A methionine on a short helix, flanked by loop isoleucines and close to a pair of arginines, marks this site on a phage tail assembly protein. The binder is a two-helix minibinder of 86 residues. All structures and binding effects here are computed estimates that only experiments could confirm.

Target sequence: MNAVIDPKEFDAAQAAAAKAAAAADPYTYTHKLQKPLDYEGKHYESLTFNWGKLTGNDSIAIEAELTALNQPVIIPSMSAGYLIRMACRACTEPIGVDVIGAMSIRDYNTIRTKARNFLLRSDL

Starting design: NSALYNQALSDLREANILIEEARRQIRNTKEKIARRKQEQAEDGDESIAEEIEELENKLAELQDMLKQLKDERSQVESFLEYYESQ

Predicted complex (target, then binder):
């Protein structure tokens, strides 16, 4: 064990480790609700979205759902309907668009934005 | 069909909003970087250098997002121009 550690080197190493841990899981987002939600007998305080489990089949299914609703998708990243369905399919809990729609508007918009940002990252 | 046209108008509106938000965040991030670099020149604290690196990474992400948003807006604009020319 090294007996003398520069406090600044220790703080820098801790910051680097935290940054590396965040980068090691770029496809998962856990959202803590600003306003916890009680919906149809279930209580929600946080939701976890695994964007990485989504495939092209999910996109095809989402577009088919929206076409059936006469809400066709032109640009997925600009479509609220696409983004919230994308979030539902990525969620580790089996939620529908009704759960996302019941959230506070701040929580709704944050989740929608996180989904959009995942789509717009071209270097992934 | 009018549903597609209305969706394209909505997409254009959304793209313009997002582009202006990205531009604002880019300006703010550039200002933070400039201020922190000035502080770094006066004080060589390693935590300042790491914060600058994080801000520069954020700036690069914002610039890439802005480019993608502009590309998507251009696609919507082309669709609208074609539709309106019919």
């Amino acid at each position: 064990m090294n007996a003398v550690i520069d406090p600044k080197e220790f703080d820098a190493a801790q910051a680097a480790a935290a940054k590396a841990a965040a980068a090691a899981d770029p496809y998962t987002y856990t959202h803590k609700l600003q306003k916890p939600l009680d919906y149809e007998g279930k209580h929600y305080e946080s939701l976890t979205f695994n964007w990485g489990k989504l495939t092209g089949n999910d996109s095809i299914a989402i577009e088919a759902e929206l076409t059936a609703l006469n809400q066709p998708v032109i640009i997925p990243s600009m479509s609220a309907g696409y983004l919230i369905r994308m979030a539902c399919r990525a969620c580790t809990e089996p939620i529908g668009v009704d759960v996302i729609g019941a959230m506070s508007i701040r929580d709704y918009n944050t989740i929608r934005t996180k989904a959009r940002n995942f789509l717009l990252r071209s270097d992934l | 069909n009018s549903a597609l046209y209305n969706q394209a108008l909505s997409d254009l509106r959304e793209a313009n909003i997002l582009i202006e938000e990205a531009r604002r965040q880019i300006r703010n991030t550039k200002e933070k970087i400039a201020r922190r670099k000035q502080e770094q020149a006066e004080d060589g604290d390693e935590s300042i250098a790491e914060e600058i690196e994080e801000l520069e990474n954020k700036l690069a992400e914002l610039q890439d997002m802005l480019k993608q948003l502009k590309d998507e807006r251009s696609q919507v604009e082309s669709f609208l121009e074609y539709y309106e020319s019919q």

Substitutions always refer to the binder. The first candidate combines E51N and D64N in helix 2, where E51 has no steady contact and D64 hydrogen-bonds to target S122. Computed binding goes up, and this becomes the working design. Neither asparagine holds a steady contact, but the pose shifts and binder L62 meets target L124. Shedding negative charge may help, though the contacts offer no clear explanation.

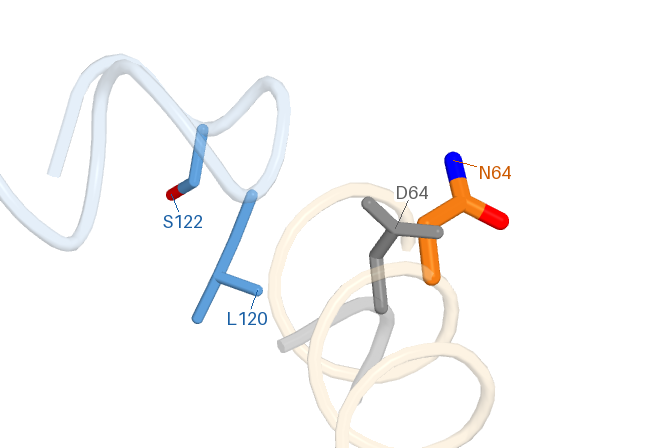
D64N beside target L120 and S122, with the old side chain gray, the new one orange and target residues blue. Here and below, any dashes link polar atoms that lie close in one sampled model; only those that persist from model to model count as bonds in the text.

L69F and E72R alter helix 2, where L69 rests against target L120 and E72 lies on target I75 and M78 while hydrogen-bonding to S77. Predicted binding is much weaker. No reliable pose emerges; the larger ring may crowd the site, or arginine may fail to replace the glutamate's hydrogen bond.

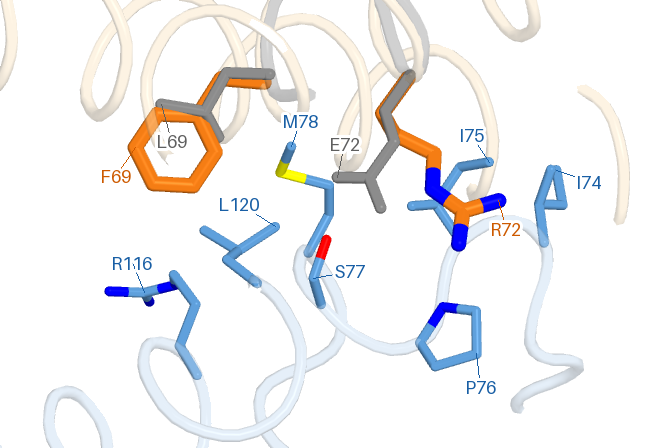
E72R and L69F overlaid near target I75, S77, M78 and L120.

In helix 1, D11A and E14K replace two acids that touch target M78. Binder D11 also hydrogen-bonds to the target backbone at I75, and E14 forms salt bridges with target R112 and R116. Predicted affinity decreases sharply, leaving the binder's placement uncertain. Alanine cannot make the side-chain hydrogen bond, and lysine would face like charges, so either could be responsible.

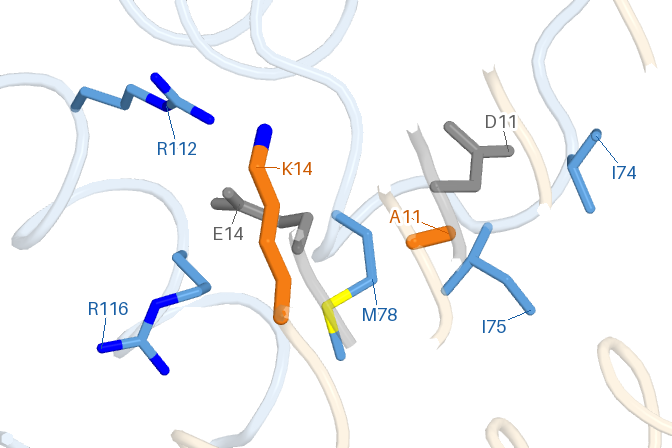
E14K and D11A with target I75, M78, R112 and R116.

The next candidate carries D11E, Q68N and V76A. Binder D11 makes the backbone bond just described, Q68 touches target L120, and V76 sits against target I75. The modelled interaction gets weaker. In a shifted pose, E11 bonds to the backbone of I74 and I75 and N68 to that of L120, but A76 hardly reaches I75, and binder L18 leaves target M78. The added hydrogen bonds may not repay the lost nonpolar packing.

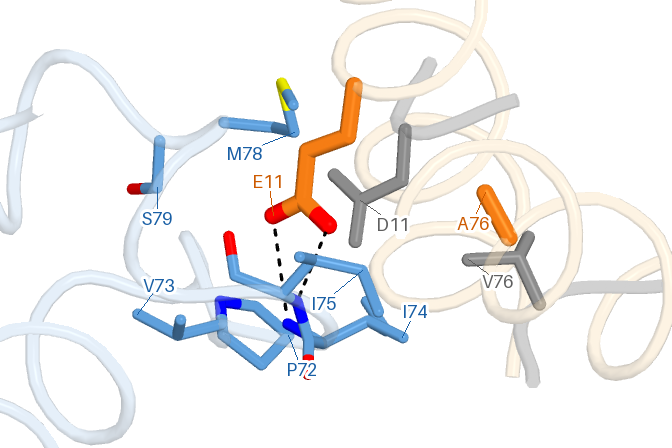
D11E and V76A with target I74, I75, M78 and S79.

E14Q and F79I change the glutamate paired with target R112 and R116 and a helix 2 ring lying on target I74. The predicted effect is negative. Q14 still touches M78 but lacks the salt bridges, while I79 only grazes I74. Both losses are plausible causes.

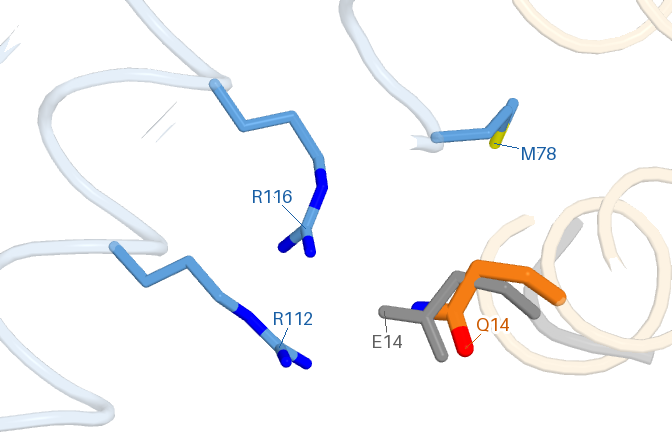
E14Q with target M78, R112 and R116.

A15R and M65F act on opposite helices: binder A15 contacts target M78, and M65 contacts target L120 and L124. Computed binding goes down steeply. The model finds no dependable pose, perhaps because a long, charged arginine or a rigid ring cannot fit these nonpolar spaces.

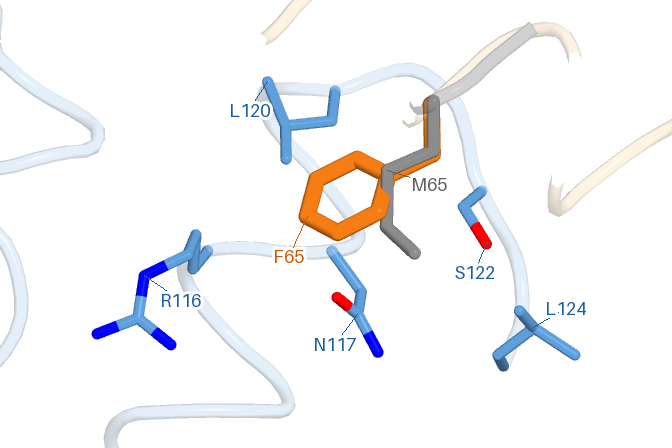
M65F overlaid near target R116, L120 and L124.

K32S and Q68K replace a helix 1 lysine with no steady partner and the glutamine against target L120. Predicted affinity increases, and the pair is carried forward. K68 stays on L120, and in a shifted pose S32 hydrogen-bonds to target D11. Binder R35 forms a salt bridge with that aspartate, R36 leans on it, and E50 pairs with target K19. Closer engagement of the target's N-terminal helix probably contributes, though neither substitution is tested alone.

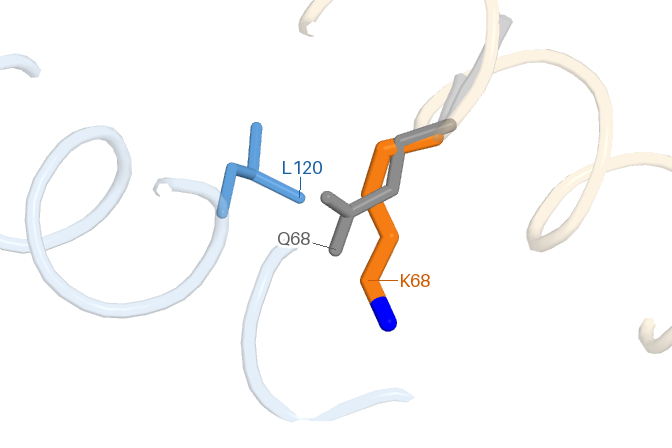
Q68K beside target L120, with the old binder overlaid on the new pose.

Facing that helix, E54Q and K58L change residues that touch target K19 and A18, respectively. Predicted binding is essentially unchanged, so the working design stands. Q54 touches both target residues, and L58 stays on A18. Binder K68 gains a salt bridge to target D123 while E50 loses its own to K19, changes that may cancel.

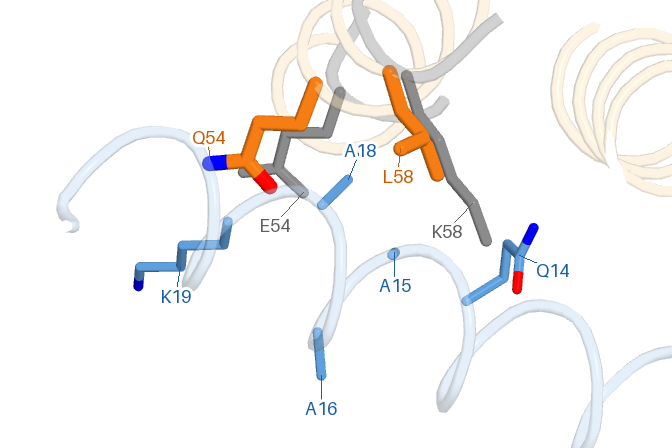
E54Q and K58L with target A18 and K19.

N51Y and L55A come next, with binder N51 now resting on target A15 and L55 on target Q14 and A15. The modelled interaction gets weaker. Y51 keeps its contact, but A55 has no steady partner, and the packing of binder S32 and K58 is lost. Alanine may be too short here, although the tyrosine could also disturb the fit.

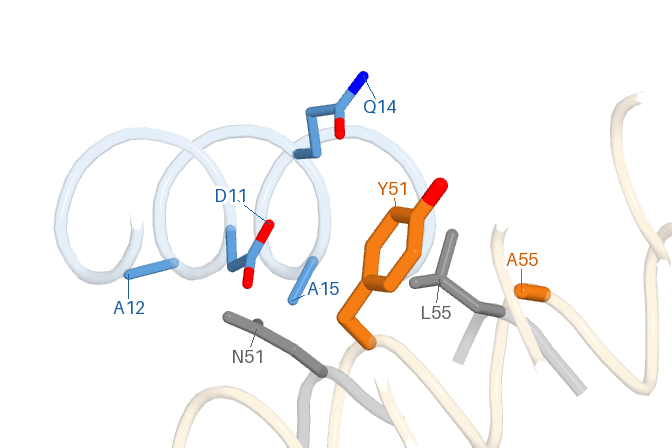
L55A and N51Y with target Q14 and A15.

L69H, paired with F79I, replaces the leucine on target L120 along with the ring on target I74. The predicted effect is strongly negative. H69 only brushes M78 and L120, I79 scarcely meets I74, and binder D11 loses its backbone bond. The drop exceeds that of the earlier F79I candidate, suggesting that polar histidine suits this hydrophobic patch poorly.

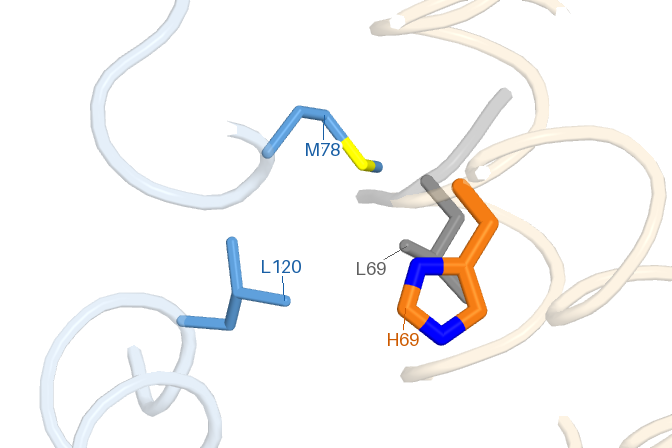
L69H with target M78 and L120.

Another candidate joins L4V, Q7M and E77K. Early in helix 1, L4 touches target P72 and I74, and Q7 touches I74; E77 in helix 2 has no steady contact. Predicted binding is stronger, and all three enter the working design. V4 keeps only P72, M7 settles against target Q71 and P72, and K77 remains without a partner. Methionine's flexible, nonpolar chain may suit this loop, but its contribution is not isolated.

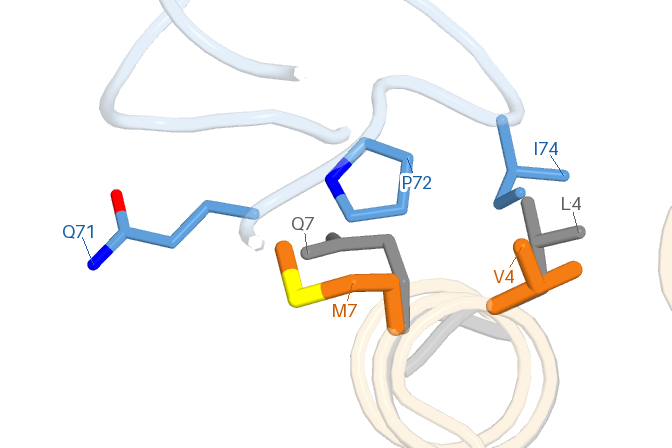
Q7M and L4V with target Q71, P72 and I74.

Nearby, A3P and N6R replace an alanine touching target N70 and P72 and an asparagine with no steady contact. Computed binding holds level, and neither is kept. P3 preserves the alanine's contacts, and R6 hydrogen-bonds to the N70 backbone. A bond at the interface's edge may gain little over one to water.

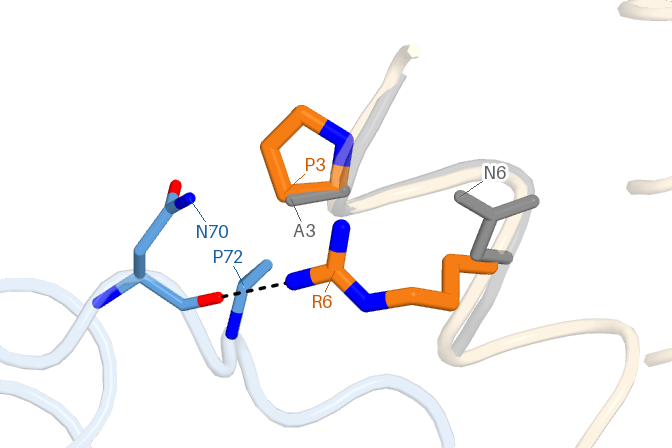
A3P and N6R with target N70 and P72.

R36K, L55V and E72Y span both parts of the site: R36 touches target D11, L55 target Q14 and A15, and E72 target I75, S77 and M78. Predicted affinity decreases greatly. With no trustworthy pose, the cause is uncertain, though a bulky ring may fit poorly where the glutamate bonds to S77.

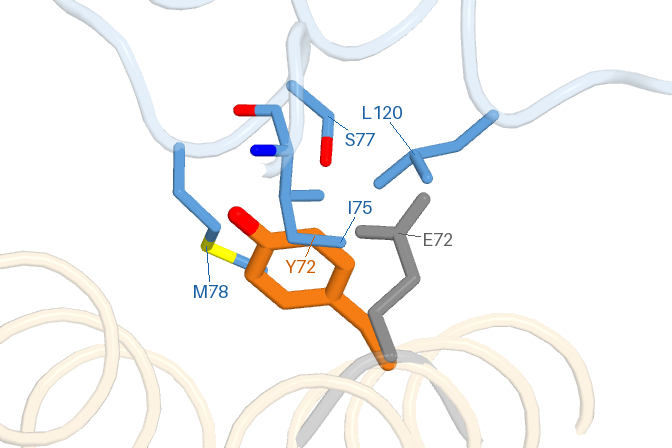
E72Y overlaid near target I75, S77, M78 and L120.

D11I, R36N and L55W replace the aspartate bonded to the target's I75 backbone, the arginine on target D11 and the leucine on target Q14 and A15. The modelled interaction gets far weaker. N36 hydrogen-bonds to target D11, and W55 spreads across target D11, Q14 and A15. I11 touches I74 and M78 but cannot make the backbone bond, and binder A3, V4 and E14 lose packing. Loosening of helix 1 may outweigh the new contacts.

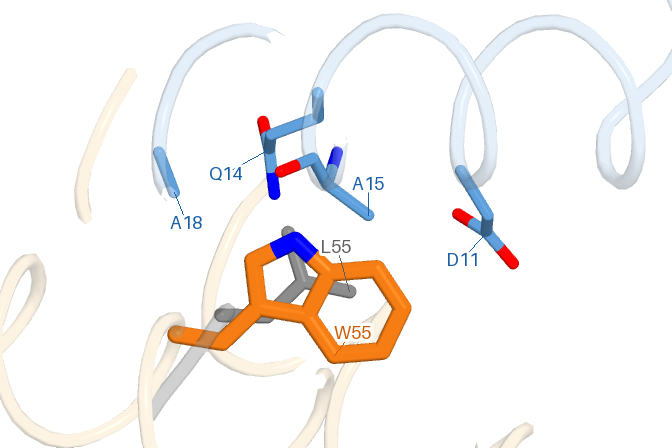
L55W with target D11, Q14, A15 and A18.

A3P returns with E61D, changing the alanine on target N70 and P72 and a helix 2 glutamate without a steady partner. The predicted effect is neutral, leaving the working design in place. P3 again keeps both contacts, and D61 finds no lasting one. Proline is probably tolerated because a helix's first turn needs no backbone hydrogen-bond donor.

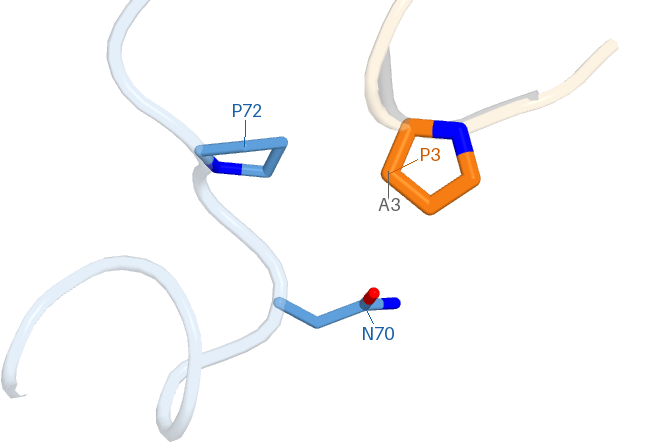
A3P with target N70 and P72.

A15W and E72I change two binder residues that touch target M78, with E72 also contacting I75 and S77. Computed binding goes down a long way, and no convincing pose remains. Tryptophan may overfill the alanine's space, while isoleucine cannot hydrogen-bond to S77.

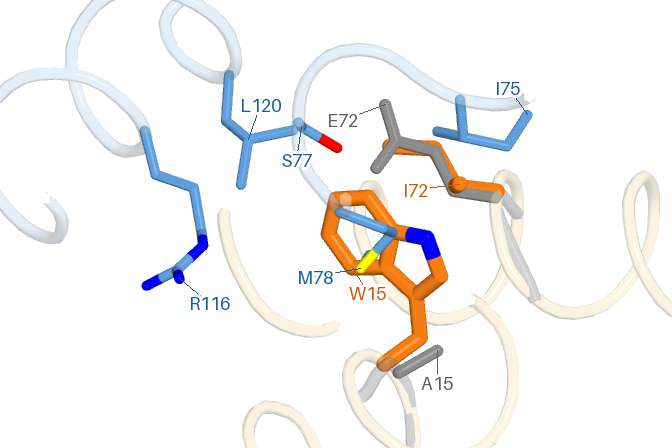
E72I and A15W overlaid near target I75, S77 and M78.

E39D shortens a helix 1 side chain touching target K8, and V76R replaces the valine on target I75. Predicted binding is far weaker. The complex has no well-defined pose. A long, charged residue against isoleucine is a plausible cause, though the aspartate cannot be excluded.

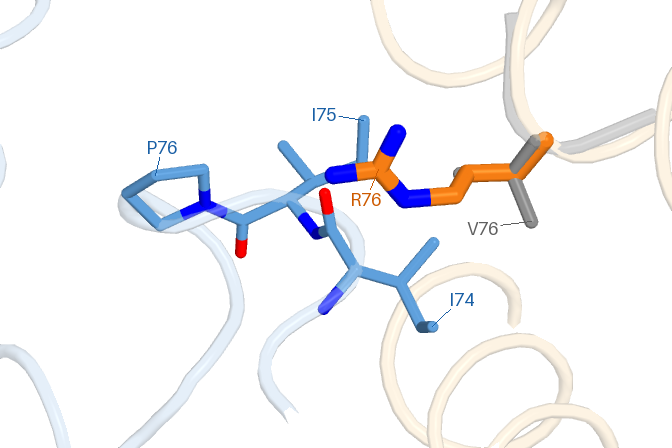
V76R overlaid near target I74, I75 and P76.

M7R and E54A replace the methionine on target Q71 and P72 and the glutamate on target K19. Predicted affinity decreases. R7 moves to I74, binder A3 loses target P72, and A54 touches target A18 and K19. Poorer packing on the loop, or the missing negative charge near K19, could explain the decline.

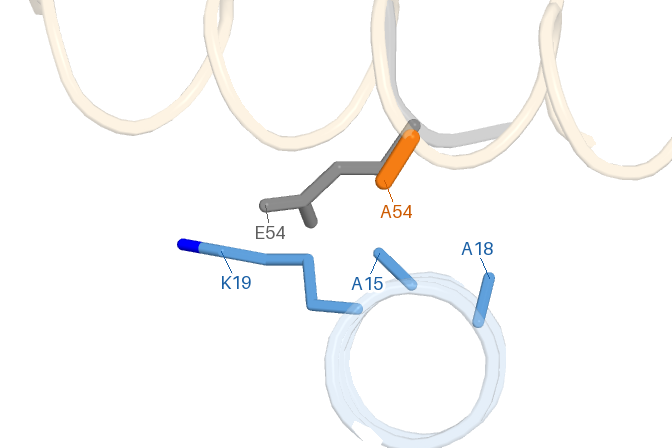
E54A with target A15, A18 and K19.

The best design overall carries L4V, Q7M, K32S, E51N, D64N, Q68K and E77K, and its predicted binding is much stronger than the starting design's.

Final design: NSAVYNMALSDLREANILIEEARRQIRNTKESIARRKQEQAEDGDESIAENIEELENKLAELQNMLKKLKDERSQVKSFLEYYESQ

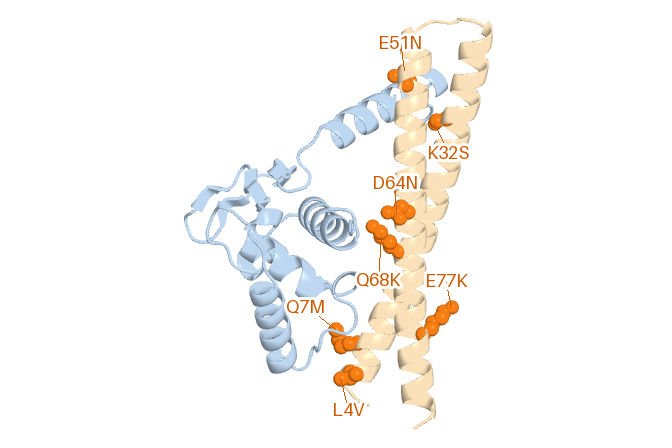
The final complex, with the target pale blue, the binder pale orange and side chains that differ from the start shown as orange spheres.

The predictions favor a binder that surrounds target M78 with a small residue at position 15, leucine at 18 and well-placed acids: D11 for the I75 backbone, E14 for R112 and R116, and E72 for S77. They also favor moderately sized nonpolar residues, with V4 and M7 on target P72, V76 on I75, and M65 and L69 on L120, where binder K68 adds hydrogen bonds to the L120 backbone and S122. Along the target's N-terminal helix, binder S32 and R35 supply polar partners for target D11, and L55 covers target Q14 and A15.

Binder positions 3, 58 and 61 appear more tolerant. Because substitutions are tested in groups, each preference is an inference, but the predictions argue against removing the central acids, putting bulky or charged residues at 15, 69 or 76, and shrinking side chains at 55, 76 or 79.